The target is the citrate lyase acyl carrier protein of Streptococcus pyogenes serotype M1.

Target sequence: MDIKQTAVAGSLESSDLMITVSPNDEQTITITLDSSVEKQFGNHIRQLIHQTLVNLKVTAAKVEAVDKGALDCTIQARTIAAVHRAAGIDQYDWKEIDSWNV

Starting nanobody, numbered sequentially rather than by an antibody scheme: EVQLLESGGGEVQPGGSLRLSCAASGFTGSISASSWYRQAPGKQREWVSTIYSDGSTRYAESVKGRFTISRDNAKNTLYLQMSSLRAEDTAVYYCATQIETESSGTVDYPTYWGQGTLVTVKP

Modelled complex:
Amino acid sequence: MDIKQTAVAGSLESSDLMITVSPNDEQTITITLDSSVEKQFGNHIRQLIHQTLVNLKVTAAKVEAVDKGALDCTIQARTIAAVHRAAGIDQYDWKEIDSWNV
Amino acid sequence: EVQLLESGGGEVQPGGSLRLSCAASGFTGSISASSWYRQAPGKQREWVSTIYSDGSTRYAESVKGRFTISRDNAKNTLYLQMSSLRAEDTAVYYCATQIETESSGTVDYPTYWGQGTLVTVKP
Repeated sequence: MDIKQTAVAGSLESSDLMITVSPNDEQTITITLDSSVEKQFGNHIRQLIHQTLVNLKVTAAKVEAVDKGALDCTIQARTIAAVHRAAGIDQYDWKEIDSWNV
Repeated sequence: EVQLLESGGGEVQPGGSLRLSCAASGFTGSISASSWYRQAPGKQREWVSTIYSDGSTRYAESVKGRFTISRDNAKNTLYLQMSSLRAEDTAVYYCATQIETESSGTVDYPTYWGQGTLVTVKP
């Protein structure tokens, strides 16, 4: 997916993640994370966001995330939503997305 | 300077097997994901498989059950074991490695690409 515009998903509520996805002119993914559980789970949260972007075939994006203790499924769902919005896509391929699981 | 060197490409008959290697050197930081991509003549580059730092793997539907991605951390070498090769697998295969670099709450995942190795499946 090509990231064409800035978009947001999620909220700042407890057990949620707010994620902003923006275009990046460099061919890189940049993730900035502010998490209430940084010391214990920060690397895991970044890896999950990054893995979700790779699964969506994103090669370039700027990602800013604020996590208030979101579960993995919430992190993934918010990332998917933000990426689709940022790519200008409002139709999701749920068959492909569900295929990421074993 | 980060360098990725692919090897193991060649000519093989349908149903044959090949093992591709991608040796990584010259980096600082940790590898977050390593992938194989391929590009057939006149087509867009397509994703084949990824292995993540936690050891989890994913495969494109077209290669699932036939290809196996693996990594040797001691040698910083990525592998793709290809079996039951078909004519449609003919392509230049590229490795791509994303390296995590951290700066106080910000993490960059720059992607480094190899130059590719040709796999040709012919009768």

All structures and binding effects described here are computational predictions, not laboratory measurements.

The first mutant combines Q98R, S104Y and P110N in the nanobody's CDR3 loop, and it is about level with the start by the score. Neither design settles into a reliable position on the target, so there are no contacts to interpret. The starting sequence remains the current lead, the design on which each new mutant is built.

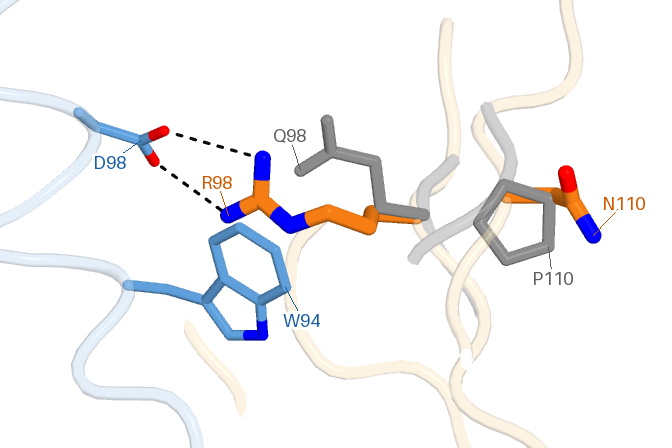
Q98R and P110N near target Trp94 and Asp98, with the old binder overlaid on the new pose, old side chains in gray, new ones in orange and target residues in blue. Throughout, dashed lines are the polar contacts of just the one model drawn; the discussion ignores those that don't recur across predictions.

With R58K, in CDR2, predicted affinity decreases. Lysine keeps the positive charge but lacks arginine's broad, hydrogen-bonding guanidinium group. Without a dependable pose, the loss cannot be traced to a contact.

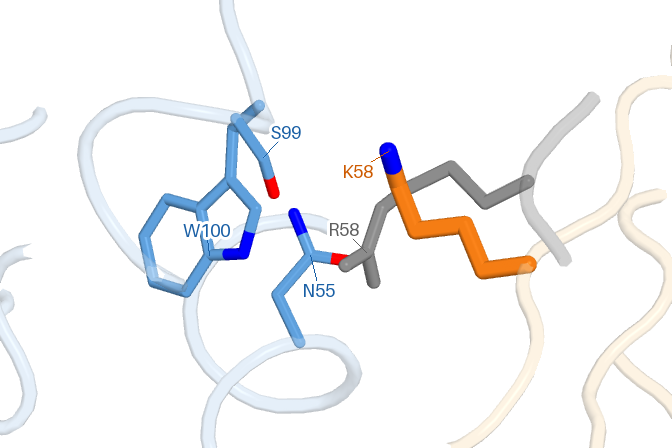
R58K beside target Asn55, Ser99 and Trp100.

R58S, at the same position, is also disfavored by the calculation. Serine removes both length and charge, and the placement is again uncertain. Since lysine also falls short, charge alone seems not to explain the preference at this stage. Arg58 stays.

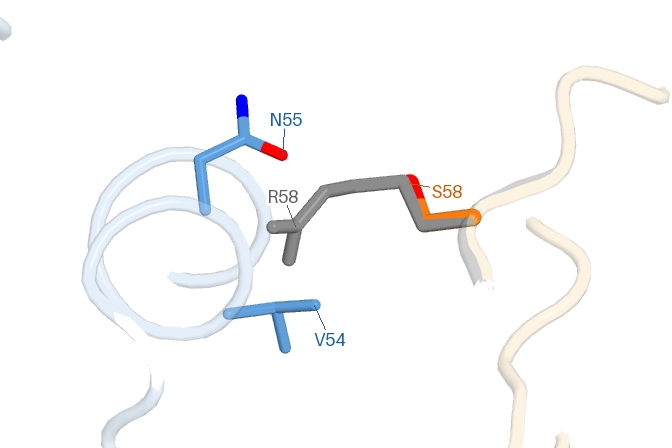
R58S near target Val54 and Asn55, with the old binder overlaid on the new pose.

G105W, in CDR3, leaves predicted affinity essentially unchanged. Exchanging the smallest residue for the largest offers much more surface to bury, but no well-defined binding mode emerges, and the current lead keeps its glycine.

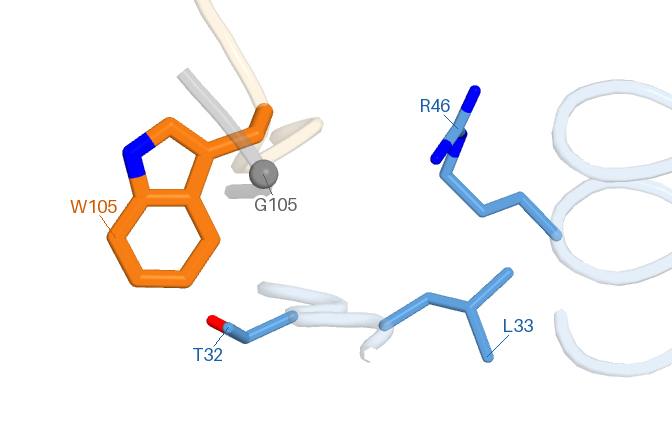
G105W with target Thr32, Leu33 and Arg46.

Further along the loop, V107I is probably inferior by the score. Isoleucine adds one carbon while keeping valine's branch next to the backbone. Neither pose is certain enough to suggest a reason, and the change is dropped.

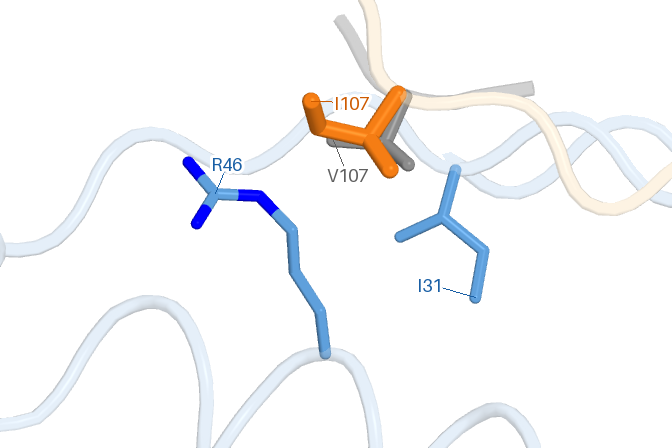
V107I next to target Ile31 and Arg46.

With D108I, the modelled interface improves slightly. The aspartate version has no trustworthy placement, whereas Ile108 rests against target Thr28, just before a strand running from Ile29 to Thr32. An uncharged side chain may be easier to hold against this surface than a carboxylate, which is costly to take out of water. This mutant becomes the current lead.

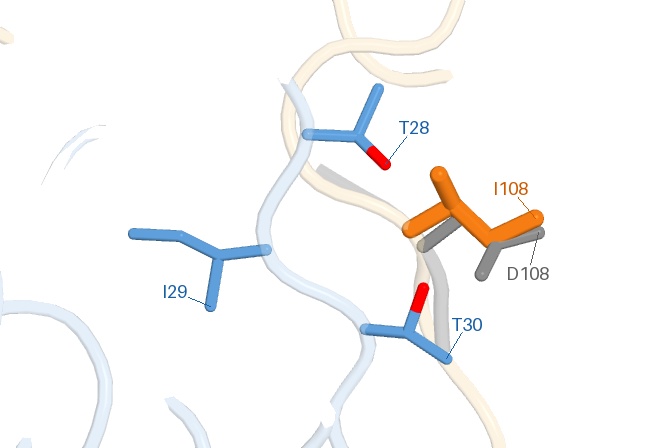
D108I alongside target Thr28, Ile29 and Thr30.

I108T makes no appreciable difference to predicted affinity. Threonine lies against target Thr28 as isoleucine does. Elsewhere, binder Thr57 and Arg58 gain hydrogen bonds to target Asn101 and Asn55, respectively, while binder Gly105 loses its backbone bond to target Leu33. The tie suggests that an uncharged, branched side chain matters more here than strong hydrophobicity. Ile108 is retained.

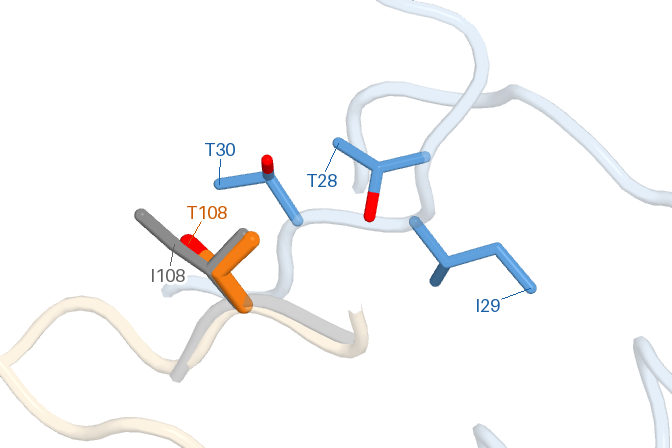
I108T alongside target Thr28, Ile29 and Thr30.

The combination of R58Q, G105Y and I108L is slightly disfavored by the calculation. In the current lead, Arg58 grazes target Gln51, Gly105 makes its backbone bond to target Leu33, and Ile108 meets target Thr28. The mutant can no longer be placed reliably. No single change can be blamed, and none is kept.

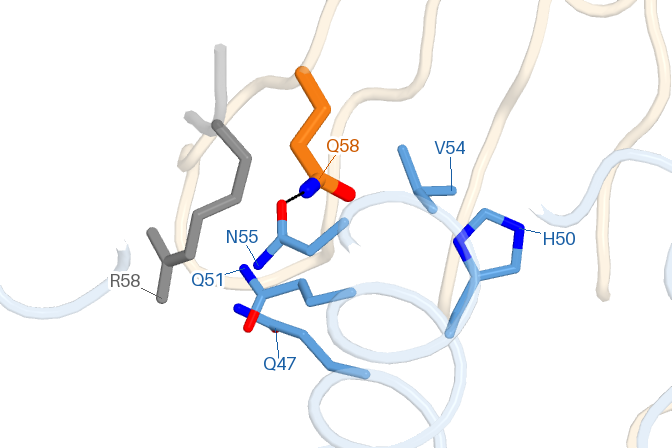
R58Q with target Gln47, His50, Gln51, Val54 and Asn55.

D54Q, in CDR2, roughly ties with the current lead by the score. Binder Asp54 only brushes target Gln47, so there may be little to lose by replacing its charge with a longer, neutral amide. The mutant's pose is uncertain, and aspartate stays.

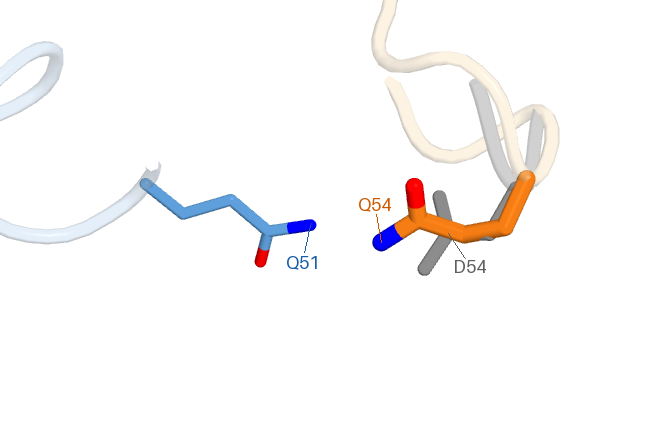
D54Q near target Gln51, with the old binder overlaid on the new pose.

When S32A in CDR1 is joined by Q98R and P110N in CDR3, predicted affinity increases greatly. Neither Ser32 nor Gln98 has a consistent partner in the current lead. In the mutant, Ala32 lightly touches target His50, and Arg98 lies against His50 and Val54 on the target's helix. Asn110 skims target Thr28, like the proline it replaces, and the bond between binder Gly105 and target Leu33 disappears.

Arginine's reach and flat tip plausibly suit this histidine and valine patch, but no mutant isolates its contribution. Q98R and P110N bring no gain alongside S104Y in the starting sequence, so the accompanying residues appear to matter. All three changes join D108I in the current lead.

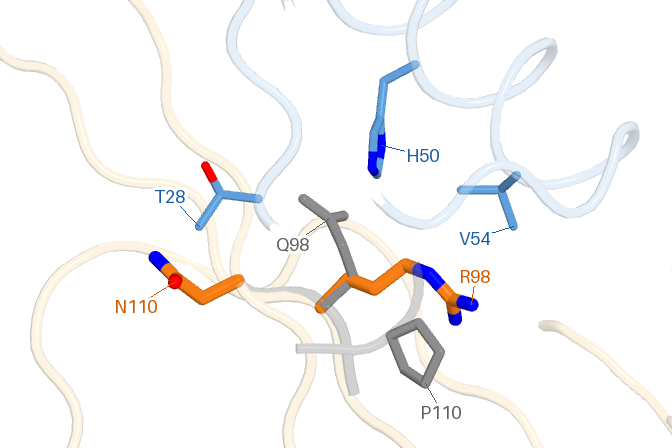
Q98R and P110N with target Thr28, His50 and Val54, the old binder overlaid on the new pose.

V107F is superior by the score. Both valine and phenylalanine form a backbone-to-backbone hydrogen bond with target Ile31 and lean on target Arg46. An aromatic ring offers arginine a broad face and the possibility of a cation–π interaction, which could explain why it helps where isoleucine, in the starting sequence, does not. The backbone of binder Thr57 also gains a hydrogen bond to target Asn101. Phe107 is carried forward.

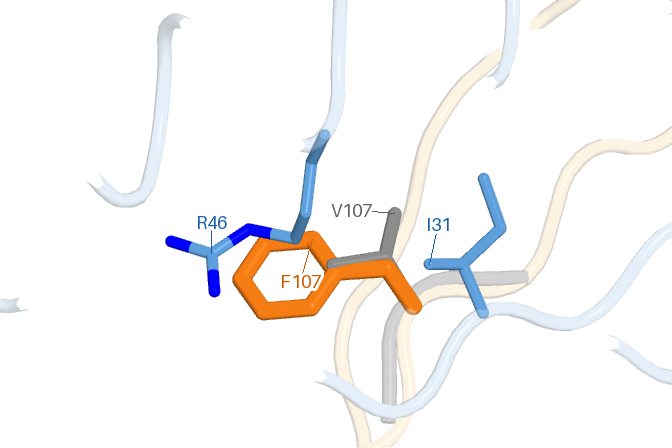
V107F next to target Ile31 and Arg46.

The calculation is indifferent to E100Q. Neither glutamate nor its neutral counterpart makes lasting contact with the target from this CDR3 position. Binder Arg98 gains a hydrogen bond to the backbone of target Val58 and binder Ile108 meets target Thr28, while the Thr57 bond to target Asn101 is lost. The current lead is unchanged.

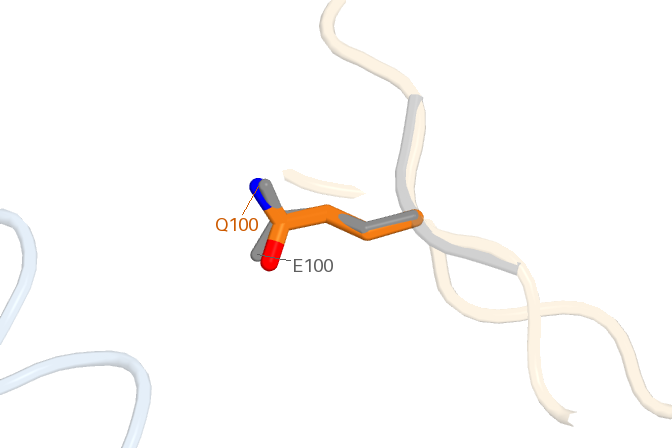
E100Q, with no target residue near enough to be drawn.

With R58N, predicted affinity holds about steady. Binder Arg58 by now hydrogen-bonds to target Asn55, rests against that residue and Trp100, and forms a salt bridge with target Glu96. It also sits near the like charge of target Lys57. The shorter asparagine only brushes target Asn55, Ser99 and Trp100.

Relief of that repulsion may offset the losses, as may new contacts nearby: binder Tyr52 settles against target Asn55, and binder Ser56 hydrogen-bonds to target Gln51 and Asn101. Arg58 stays, though a well-connected residue can evidently be replaceable.

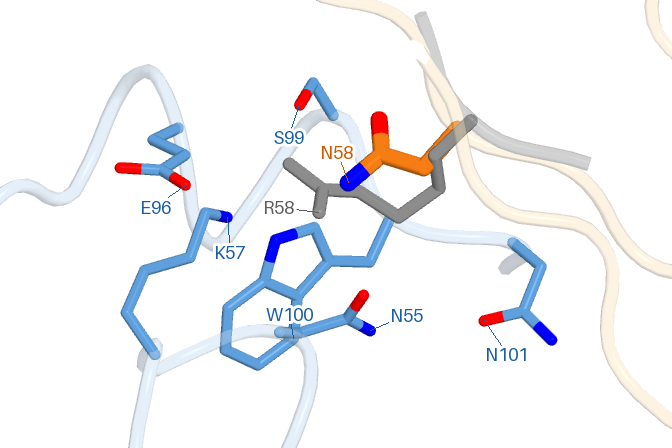
R58N among target Asn55, Lys57, Glu96, Ser99, Trp100 and Asn101.

Under G105I, I108L and N110Q together, the modelled interface deteriorates sharply. In the current lead, Gly105 skims target Ile31 and Thr32, Ile108 sits on target Thr30, and Asn110 grazes target Thr28. The mutant has no dependable pose. Losing a flexible glycine while reshaping nearby side chains may disturb the loop's fit along the target strand, but the effects cannot be separated. All three are discarded.

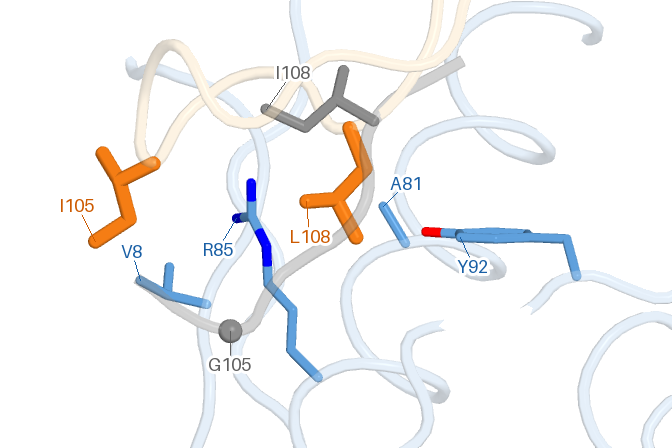
I108L and G105I near target Val8, Ala81, Arg85 and Tyr92, with the old binder overlaid on the new pose.

The mutant carrying Y52S, R58N and Y109F is far inferior by the score. Binder Tyr52 lies across target Gln51 and Val54 and hydrogen-bonds to Asn55, whereas serine bonds to target Gln47 in a shifted pose. Asn58 gives up arginine's network for a glancing contact with target Asn101. Phe109 keeps tyrosine's backbone bond to target Ile29 and its packing against Ile31 and His50, but trades packing against Ile29 for a backbone bond to target Thr28.

New contacts form along the helix, yet binder Arg98 leaves target Val54 and binder Thr106 leaves target Thr30. Since R58N alone is neutral, suspicion falls on losing one or both tyrosines, or on the combination. The current lead stands.

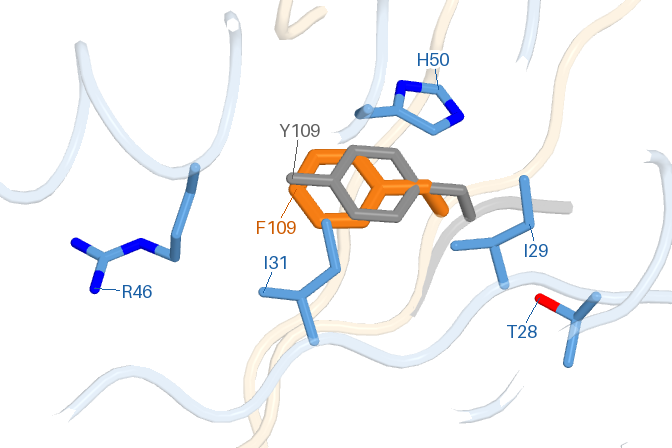
Y109F with target Thr28, Ile29, Ile31, Arg46 and His50.

T106D, I108Y and N110I, made together, are strongly disfavored by the calculation. In the current lead, Thr106 hydrogen-bonds to target Thr32 and joins Ile108 against target Thr30, while Asn110 lightly meets target Thr28. The mutant loses any clear placement and is set aside. Added charge and bulk may fit poorly against these small threonines, though no change is tested alone.

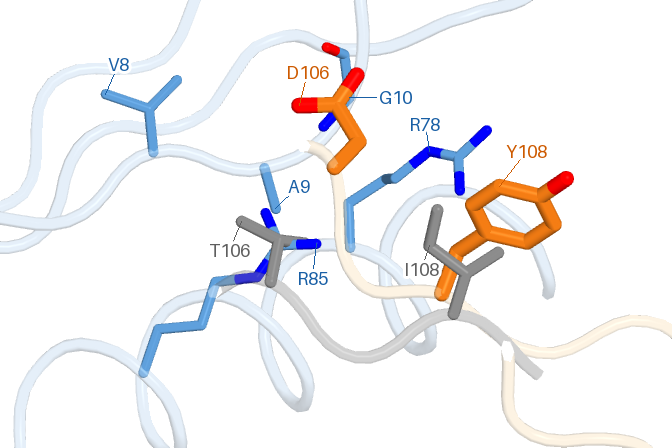
T106D and I108Y near target Val8, Ala9, Gly10, Arg78 and Arg85, with the old binder overlaid on the new pose.

With D54Y, predicted affinity probably decreases. Aspartate hardly reaches target Gln51, whereas tyrosine lies against target Gln47 and Gln51 and hydrogen-bonds to the latter. The Thr57 bond to target Asn101 is lost, but that also happens in neutral mutants, so the contacts do not explain the result. Asp54 remains.

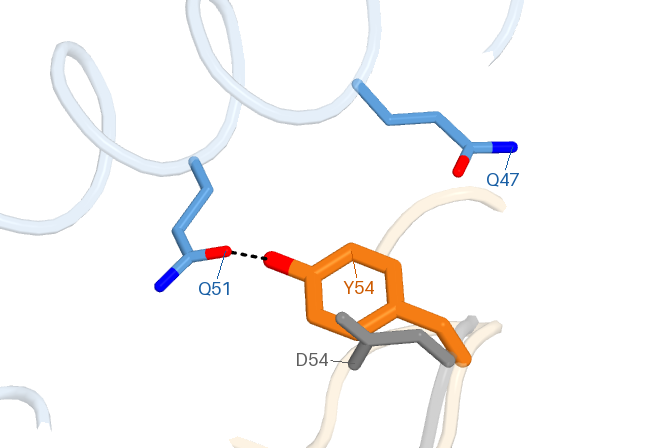
D54Y beside target Gln47 and Gln51.

G105S leaves the modelled interface about as good as before. Serine keeps glycine's faint contacts with target Ile31 and Thr32 and also brushes Leu33. Binder Ile108 picks up target Thr28, while binder Thr57 loses its bond to target Asn101. A small side chain seems to be tolerated here, but the change is not adopted.

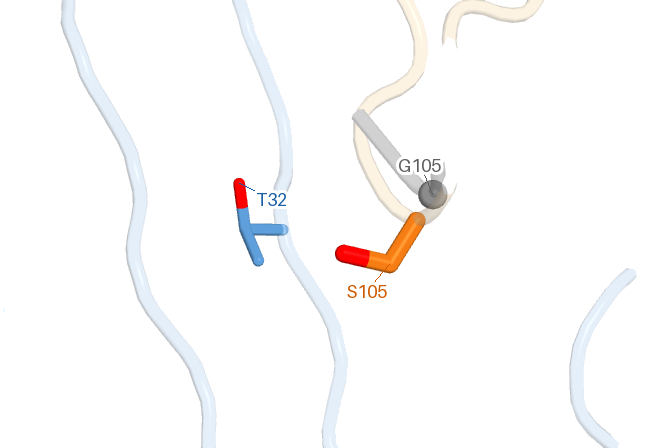
G105S next to target Thr32.

With T50A, T57Y and R58K, all in CDR2, predicted affinity decreases steeply. The pose shifts, and position 50 trades a light touch on target Val54 for one on target Asn101. Tyr57 loses threonine's backbone bond and finds no stable partner, while Lys58 rests on target Asn101 in place of arginine's network.

Binder Tyr52 also leaves target Val54 and Asn55 for Asn101, and binder Ile108 comes off target Thr30. Loosening the hold on both helix and strand is a plausible cause, though it cannot be assigned to one change. None is kept.

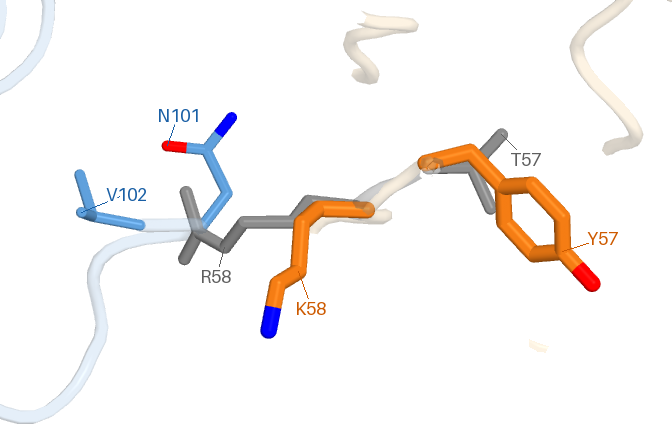
R58K and T57Y near target Asn101 and Val102, with the old binder overlaid on the new pose.

The best design overall carries S32A, Q98R, V107F, D108I and P110N. It is far superior to the start by the score, and its interface is predicted with confidence.

Final sequence: EVQLLESGGGEVQPGGSLRLSCAASGFTGSIAASSWYRQAPGKQREWVSTIYSDGSTRYAESVKGRFTISRDNAKNTLYLQMSSLRAEDTAVYYCATRIETESSGTFIYNTYWGQGTLVTVKP

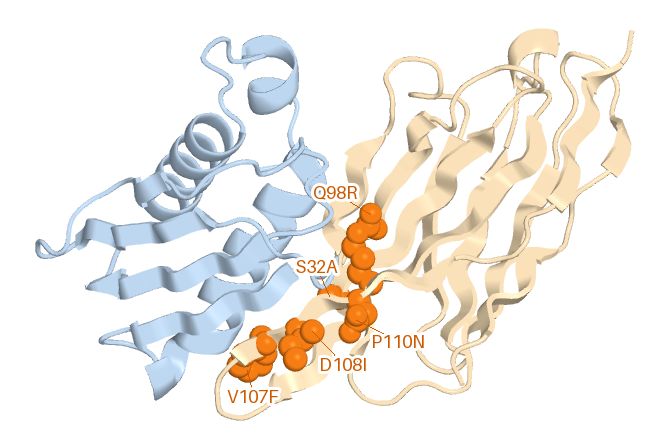
The whole final complex, with the target in pale blue, the binder in pale orange and side chains that differ from the start as orange spheres.

Against this target, the predictions favor a binder that pairs CDR3 with the strand while covering the neighboring helix. Binder Phe107 and Tyr109 make backbone hydrogen bonds with target Ile31 and Ile29, respectively. Aromatic rings suit both positions, with Phe107 against target Arg46 and Tyr109 against target Ile29, Ile31 and His50. Position 108 favors an uncharged, branched residue, and the small, polar Thr106 complements target Thr30 and Thr32.

On the helix, the favored arrangement places a long Arg98, introduced together with Ala32 and Asn110, over target His50 and Val54. Binder Tyr52 supplies both packing and hydrogen bonding across target Gln51, Val54 and Asn55. Framework Trp47 meets target Lys57, and binder Thr57 and Arg58 reach the target's C-terminal region, although the Thr57 bond appears dispensable and asparagine can stand in at 58.

The predictions argue against combined changes that crowd positions 105 to 110 or pull position 52 away from target Val54 and Asn55. They probably disfavor tyrosine at 54 as well, despite the extra contact it makes.